Substitutions in a minibinder against a PIN-like protein

The target is a DUF5615 family PIN-like protein from Actinomycetota.

Target sequence: MRLLLDANLSPRVAESLRDAGFDAVHVSDLDLLTASDDEIFDRAAEDGLVVVTADSDFGALLTMRRTKSPSVVHLRHVAELVAEVHTDLLVANLPQIAENLNRGAIVSLSPTRLAIRDLPIG

Starting binder sequence: SEREVPNPYFPMRLLLKKLKKQGVSKEEQRKIIKEFAKILARYAEKEGLSSEGLDEENVKKFLDVHIDN

This is the structural model for those sequences.
């Protein structure tokens, strides 16, 4: 499972995830920092990447596309918090949801709540 | 459809990080996290909340991933 962190998350989160033993890159690592959401989705689906974002726009895009990929991890209610919190939330939960993400899912994740929806949605 | 459930793994990770920072042994880390998960499960059952993820298998999976790293 390889993670692609969107621009609304710090590159430090990807670095910290790699330090914790996860396979993670940031959009800036792939020259995608200015890419459209559609371009990010297309690249993630092509390369089998799981998109990680604090922005709800990707959920809407999955609904419109009705596709089985890419899988998405949506961090909720934490966009304004520091990178350490984003890292801790991901490290704590990714092992438990990895099989869902490998099969095609959107996972909503907050400090208090967890929701899993199988793709396609809509 | 999916349902939203409590996320027990975030508070478990925060506790584990605190124990590691305090120099608590790996054996004691496992014991404390297992007991914490049981407390959360009992509280969830008493309050009519989901205890999903707090069973022995999922707690073991959490510890196997996090305690040796």
């Amino acid at each position: 499972m390889r993670l692609l962190l969107d621009a609304n998350l710090s590159p430090r989160v990807a670095e910290s995830l790699r330090d914790a033993g996860f396979d993670a890159v940031h959009v800036s690592d792939l020259d995608l920092l200015t890419a459209s959401d559609d371009e990010i989705f297309d690249r993630a689906a092509e390369d089998g990447l799981v998109v990680v974002t604090a922005d709800s726009d990707f959920g809407a895009l999955l609904t419109m596309r009705r596709t089985k990929s890419p899988s998405v991890v949506h961090l909720r209610h934490v966009a304004e918090l520091v990178a350490e919190v984003h890292t801790d939330l991901l490290v704590a939960n990714l092992p438990q949801i990895a099989e869902n993400l490998n099969r095609g899912a959107i996972v909503s994740l907050s400090p208090t709540r967890l929701a899993i929806r199988d793709l396609p949605i809509g | 459809s999916e349902r939203e459930v409590p996320n027990p793994y975030f508070p478990m990770r925060l506790l584990l990080k605190k124990l590691k920072k305090q120099g608590v042994s790996k054996e004691e880390q496992r014991k404390i996290i297992k007991e914490f998960a049981k407390i959360l499960a009992r509280y969830a059952e008493k309050e009519g909340l989901s205890s999903e993820g707090l069973d022995e298998e999922n707690v073991k999976k959490f510890l196997d991933v996090h305690i040796d790293n």

Every structure and every effect on binding described here is a computed estimate, and none is a measured result.

Problem: The starting binder is the current lead. What happens when Tyr9, in its first helix, goes to Gln?

Solution: Binding is predicted to weaken greatly. Tyr9 rests against the target's Ala92, Asn93 and Gln96, whereas the variant finds no reliable position on the target. Gln is smaller and more polar, so it probably cannot replace the ring's nonpolar surface. The lead keeps Tyr9.

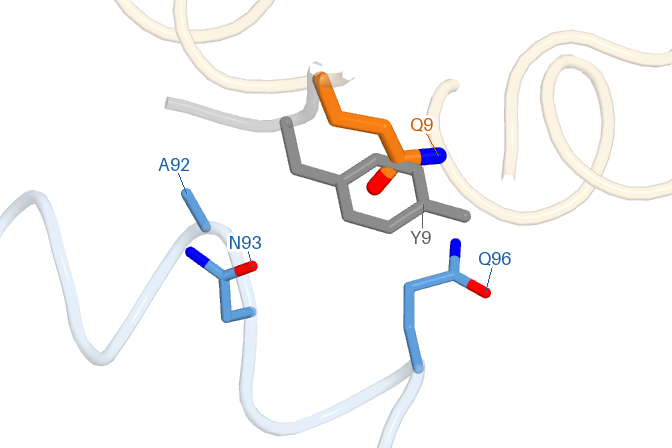
Tyr9 to Gln near target Ala92, Asn93 and Gln96, with the old side chain gray, the new one orange and target residues blue. The close-ups each come from a single predicted structure, whose polar contacts are dashed; the text counts only contacts that most of the models share.

Problem: How does the binder fare with Asn7 to Asp, in the loop before its first helix, together with Phe10 to Leu, within that helix?

Solution: The pair scores far below the current lead and is dropped. Asn7 hydrogen bonds to target Asn93 and the backbones of Ser110 and Thr112, while Phe10 lies against target Asp88, Leu89 and Pro111. The variant has no dependable binding pose. Asp lacks the amide's hydrogen bond donor and Leu lacks the ring, but this step cannot separate their effects.

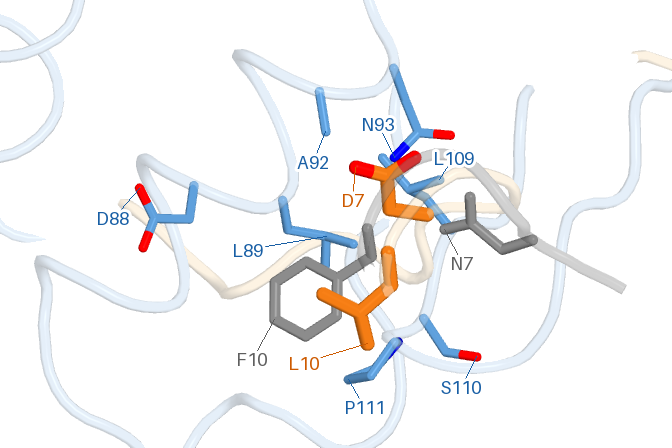
Asn7 to Asp and Phe10 to Leu, with target Asp88, Leu89, Asn93, Ser110 and Pro111.

Problem: What is the effect of Phe62 to Asn, in the binder's third helix?

Solution: This is a large predicted loss, so Phe62 stays. The ring only grazes target Ala92 and Gln96, yet without it the binder cannot be placed with confidence. Such light contact does not explain the result. Phe62 may support the binder's own fold, which a small polar residue would do poorly.

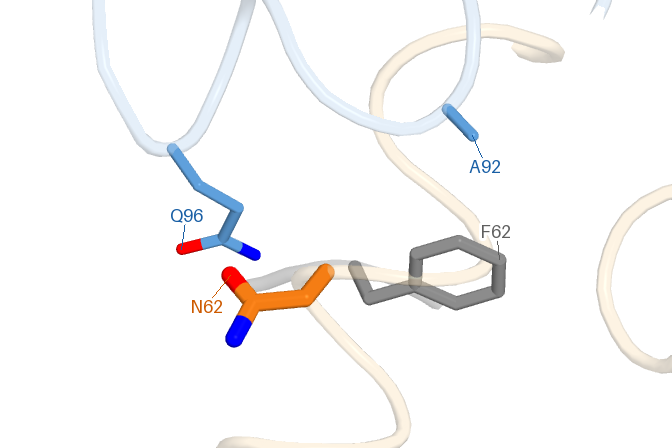
Phe62 to Asn, with target Ala92 and Gln96.

Problem: Back in the binder's first helix, what follows from Tyr9 to Lys?

Solution: The substitution is predicted to be strongly deleterious and is discarded. The tyrosine's packing against target Ala92, Asn93 and Gln96 gives way to an uncertain pose. Lys is long but charged, and together with the Gln result this suggests that the site needs nonpolar bulk.

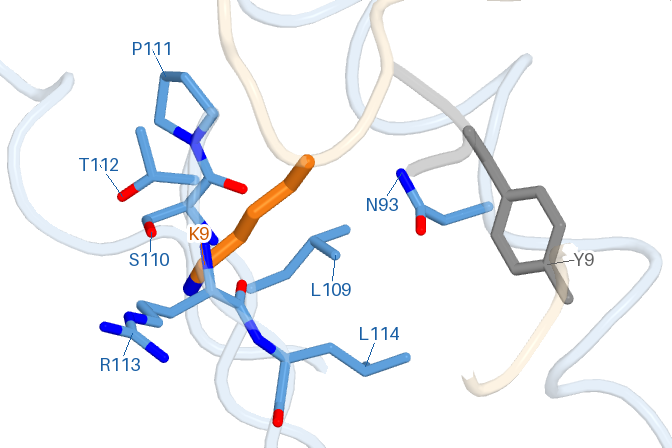
Tyr9 to Lys, with target Asn93 and the stretch from Leu109 to Leu114.

Problem: One helical turn further along the binder, what does Arg13 to Tyr do?

Solution: It is predicted to strengthen binding, and the variant becomes the current lead. Arg13 packs against target Asp88, Val91 and Ala92 and forms a salt bridge with Asp88. Tyr gives up the salt bridge but covers the same residues, and binder Glu2 picks up contact with target Ala115. A flat ring probably suits the nonpolar Val91 and Ala92 better than a flexible, charged chain does.

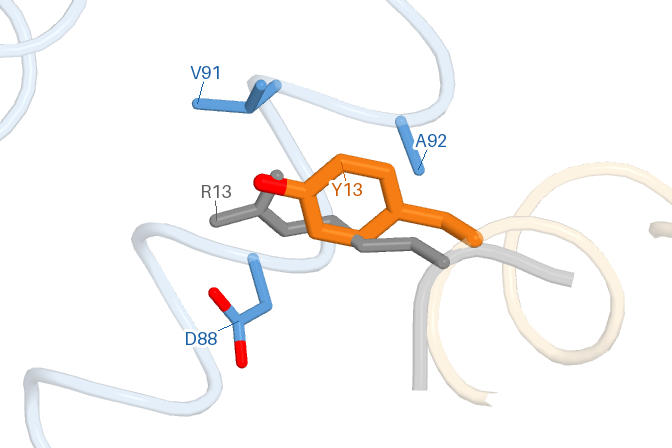
Arg13 to Tyr, with target Asp88, Val91 and Ala92.

Problem: How does Arg3 to Leu, in the binder's N-terminal strand, compare with the current lead?

Solution: It is predicted to be neutral and is not carried forward. Arg3 just brushes target Ala115, and Leu likewise only skims Leu114 and Ala115. Binder Leu14 and His66 gain packing on target Asp88 and Ala92, respectively, with no net benefit. The side chain at position 3 seems to contribute little.

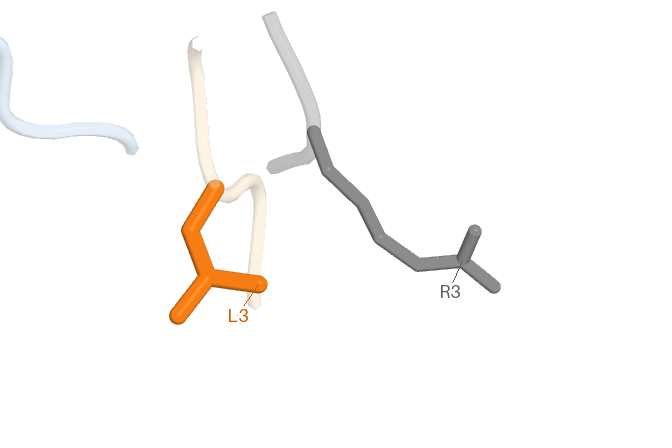
Arg3 to Leu, with no target residue near enough to be drawn.

Problem: What comes of Asn7 to Trp in the binder's loop?

Solution: The variant scores far below the current lead, which keeps Asn7. The Asn hydrogen bonds to the backbones of target Ser110 and Thr112 and nestles against Thr112 and Arg113, while Trp holds no lasting contact. Binder Pro8 takes up packing on those last two residues, but binder Asn58 and Lys61 lose their hydrogen bonds to target Gln96 and Pro95. The indole is probably too bulky for this tight polar site.

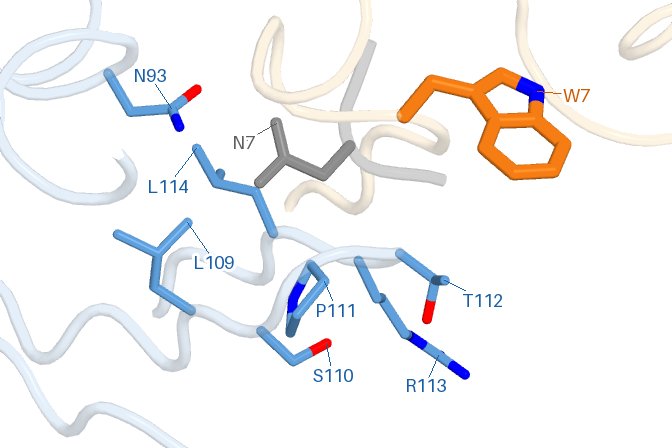
Asn7 to Trp, with target Asn93, Ser110, Thr112 and Arg113.

Problem: Does Tyr13 to Phe, which removes a hydroxyl from the binder's first helix, change anything?

Solution: The two designs score about level, and Tyr13 remains. Phe covers target Asp88, Val91 and Ala92 just as Tyr does, so the ring appears to be the useful part. The hydrogen bonds from binder Asn58 and Lys61 disappear here too, which suggests that they are not decisive.

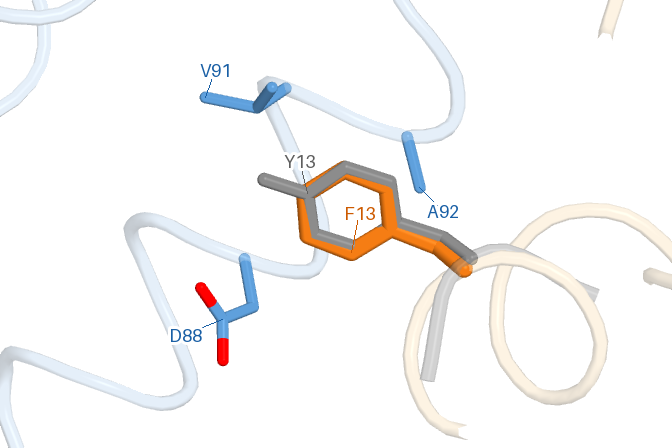
Tyr13 to Phe, with target Asp88, Val91 and Ala92.

Problem: What does the binder's Phe10 to Leu do on its own?

Solution: It is predicted to weaken binding sharply and is rejected. Leu touches the same target residues as Phe, namely Asp88, Leu89 and Pro111, and binder Asn7 even regains its hydrogen bond to target Asn93. These contacts do not account for the loss. The smaller, branched side chain may fill the space less well, at a cost that this particular lead cannot absorb.

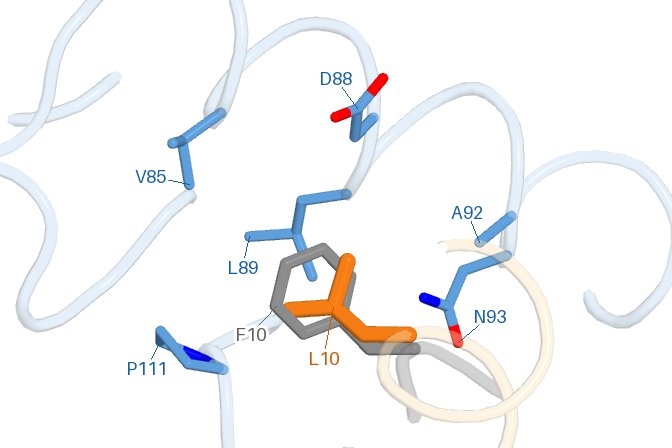
Phe10 to Leu, with target Asp88, Leu89 and Pro111.

Problem: At the same binder position, what about Phe10 to His?

Solution: This is a predicted loss, though milder than with Leu, and Phe10 stays. His keeps the packing against target Asp88, Leu89 and Pro111. Binder Asn7 and Tyr9 gain contact with target Leu114, while binder Asn58 and Lys61 lose their hydrogen bonds. A flat ring may preserve part of the fit, but a smaller, more polar one is probably a poorer partner for Leu89 and Pro111.

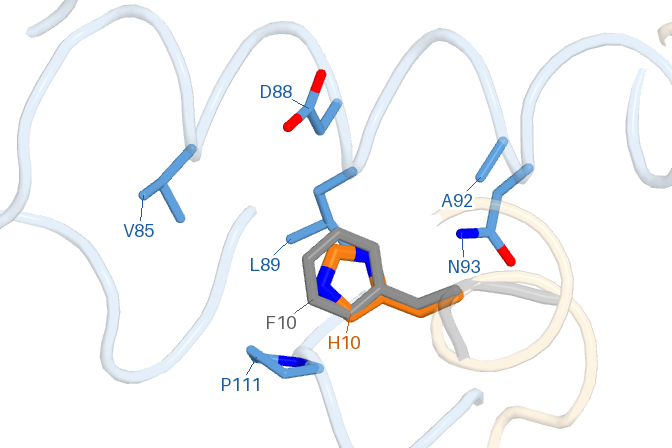
Phe10 to His, with target Asp88, Leu89 and Pro111.

Problem: How does the binder respond to Leu14 to Ala in its first helix?

Solution: The predicted effect is neutral, and the current lead stands. Leu14 makes only glancing contact with target Asp88, and Ala makes none that persists. Other contacts shift, with binder Asn7 and Tyr9 reaching target Leu114 and binder Glu2 leaving target Ala115. Position 14 appears to lie at the margin of the interface.

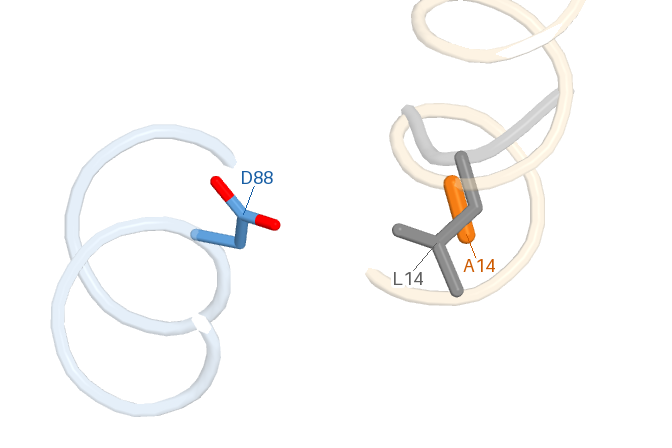
Leu14 to Ala, with target Asp88.

Problem: What is the effect of Gly53 to Met, in the loop before the binder's third helix?

Solution: The substitution is predicted to be beneficial and joins the current lead. Gly has no side chain and no stable contact with the target, whereas Met reaches target Leu114. Binder Asn7 also recovers its hydrogen bond to target Asn93, while binder Asn58 loses its bond to target Gln96. The gain plausibly comes from covering more of a hydrophobic leucine that binder Val5 already touches.

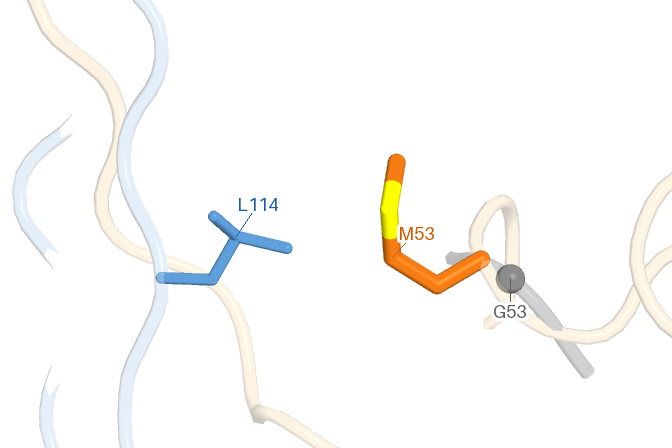
Gly53 to Met, with target Leu114.

Problem: What happens with Glu2 to Tyr in the binder's strand, combined with Pro8 to Phe at the start of its first helix?

Solution: The pair scores above the current lead, and both substitutions are carried forward. Tyr2 gives up Glu's salt bridge with target Arg117 and packs against Ala115 and Arg117. Binder Ser1 and Arg3 gain backbone hydrogen bonds to target Asp118 and Ile116, respectively, extending the strand pairing, while binder Tyr9 loses contact with target Asn93. Neither Pro nor Phe at position 8 contacts the target consistently, but an indirect effect is possible, so neither substitution can take the credit alone.

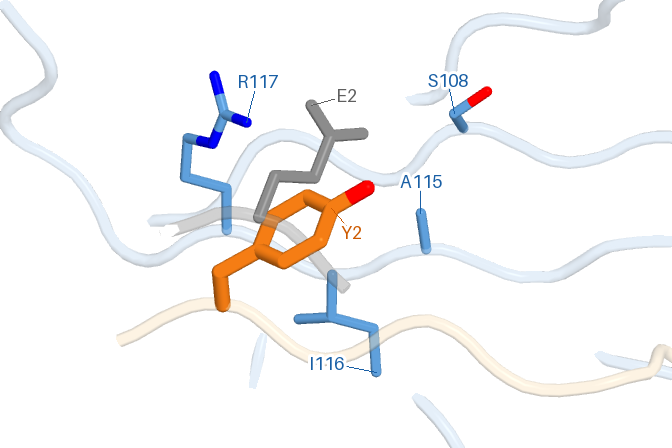
Glu2 to Tyr, with target Ala115, Ile116 and Arg117.

Problem: How does Met53 to Tyr in the binder's loop compare?

Solution: Predicted binding is essentially unchanged, so Met53 is retained. Tyr packs against target Leu114 as Met does, although binder Tyr9 loses a hydrogen bond to target Gln96. Either a flexible nonpolar chain or an aromatic ring seems able to cover this leucine.

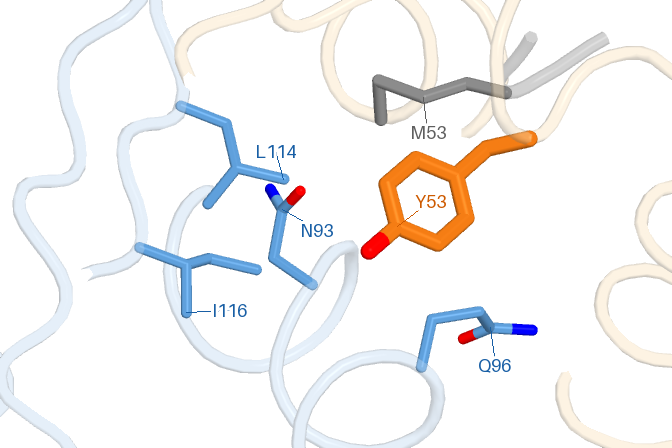
Met53 to Tyr, with target Asn93, Gln96, Leu114 and Ile116.

Problem: What follows when the binder takes Phe10 to Arg and Met53 to Ala together?

Solution: The combination is a large predicted loss and is set aside. Arg10 keeps contact with target Pro111 but leaves Asp88 and Leu89, and Ala53 no longer reaches target Leu114. Binder Tyr9 and Lys61 also lose hydrogen bonds to target Gln96 and Pro95. Both substitutions remove nonpolar packing, and their shares of the loss are unknown.

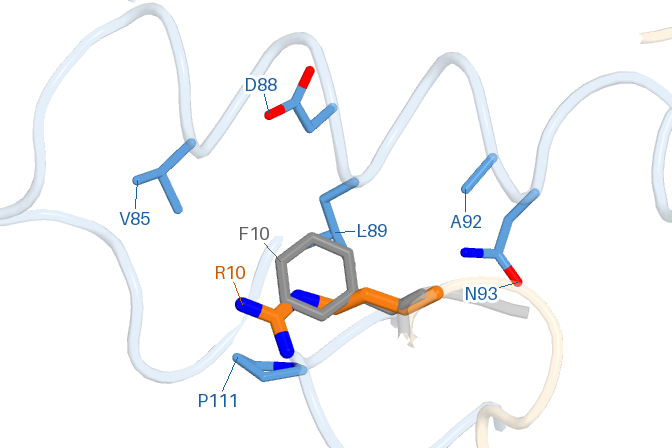
Phe10 to Arg, with target Asp88, Leu89 and Pro111.

Problem: What does Tyr9 to Met do in the binder's first helix?

Solution: It is predicted to be neutral, and the current lead keeps Tyr9. Met loses the hydrogen bond to target Gln96 but still packs against that residue, now joined by binder Met53. Nonpolar bulk may be enough here, which would fit the poor showing of Gln and Lys. Those were tried in the starting binder, however, so the newer lead may also be more forgiving.

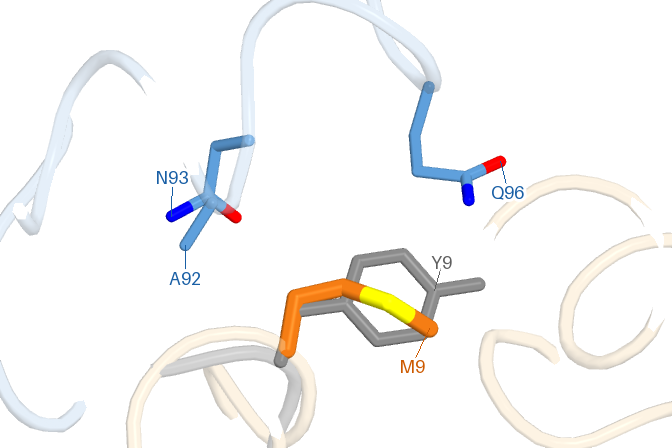
Tyr9 to Met, with target Ala92, Asn93 and Gln96.

Problem: With positions 2, 8 and 53 of the binder now changed, how does Tyr13 to Phe fare?

Solution: It again scores about even with the current lead and is not adopted. Both rings lie across target Asp88, Val91 and Ala92, and no other contact changes. Agreement in two different leads supports the inference that the hydroxyl is dispensable.

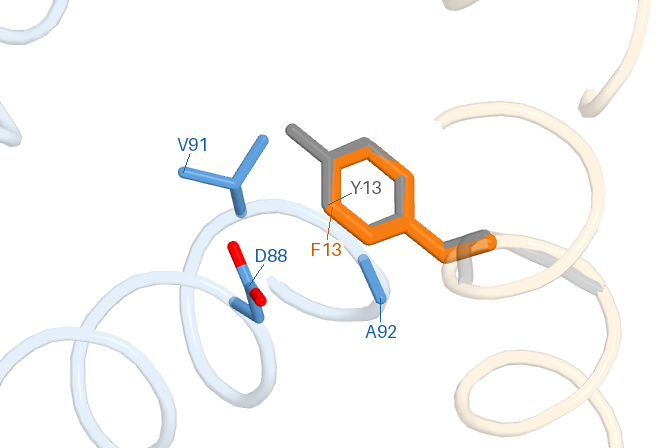
Tyr13 to Phe, with target Asp88, Val91 and Ala92.

Problem: What is the result of Asn7 to Leu, a residue of similar size, in the binder's loop?

Solution: The substitution is predicted to be highly deleterious, so Asn7 stays. Leu keeps the backbone hydrogen bond with target Thr112 and packs broadly against Asn93, Leu109, Thr112, Arg113 and Leu114. It cannot, however, make Asn's hydrogen bonds to target Asn93 and the Ser110 backbone, and binder Tyr9 and Lys61 lose hydrogen bonds as well. Extra packing apparently does not compensate for leaving these polar groups without their partner.

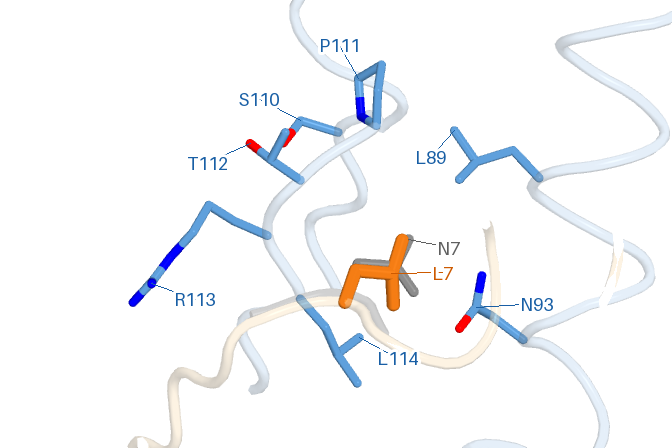
Asn7 to Leu, with target Asn93, Ser110, Thr112, Arg113 and Leu114.

Problem: How does the binder do with Phe10 to Leu in its first helix plus His66 to Asn in its third?

Solution: The pair shows neither a predicted gain nor a loss and is not kept. Leu10 retains contact with target Asp88, Leu89 and Pro111, while Asn66 only grazes target Val91, where His packs against Val91 and Ala92. Binder Asn7 gains contact with target Pro111, and binder Leu14 and Lys17 lose packing on target Asp88. The contacts do not explain why Leu10 is tolerated now. Either Asn66 or the substitutions adopted since Leu10 was last tried may offset its cost.

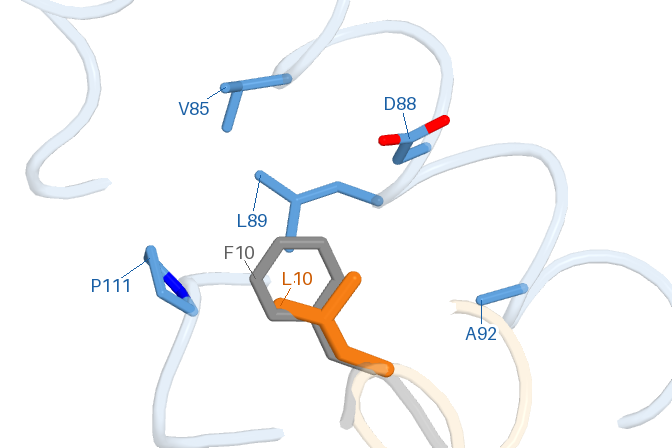
Phe10 to Leu, with target Asp88, Leu89 and Pro111.

The best design overall carries Glu2 to Tyr, Pro8 to Phe, Arg13 to Tyr and Gly53 to Met. It scores far above the starting binder, and its interface is predicted with confidence.

Final binder sequence: SYREVPNFYFPMYLLLKKLKKQGVSKEEQRKIIKEFAKILARYAEKEGLSSEMLDEENVKKFLDVHIDN

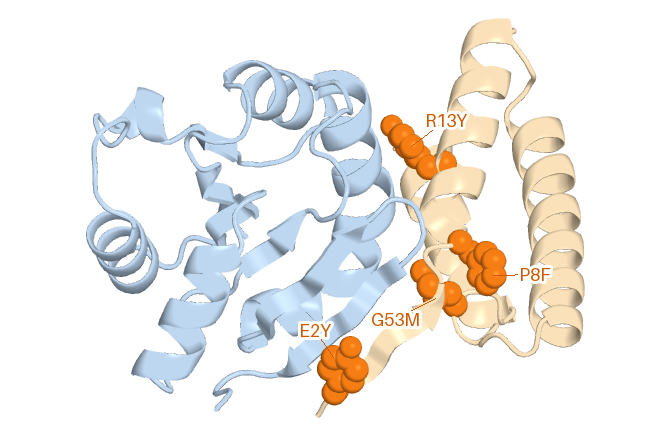
The final complex, with the target pale blue, the binder pale orange and side chains that differ from the start as orange spheres.

The predictions favor a binder that pairs its N-terminal strand with the target's strand from Leu114 to Asp118 and covers the target's helix from Asp88 to Gln96. At the end of the binder's strand, Asn7 is the position to preserve, with a compact amide that hydrogen bonds to target Asn93 and the Ser110 backbone. Tyr2 and Phe8 are favored as a pair.

Around these hydrogen bonds, the predictions favor nonpolar packing. Binder position 10 is safest as Phe against target Leu89 and Pro111, with Leu tolerated only in one later combination. Position 13 does best with an aromatic ring over target Val91 and Ala92, even at the price of a salt bridge. Positions 9 and 53 accept Tyr or Met, against target Gln96 and Leu114, respectively. Binder Lys17 supplies salt bridges to target Glu84 and Asp88, though it is never varied, and positions 3 and 14 appear tolerant.

The substitutions to avoid, on these predictions, are Leu or Trp at binder position 7, Gln or Lys at 9, His and usually Leu at 10, and Asn in place of Phe62, which seems to matter despite its slight contact with the target.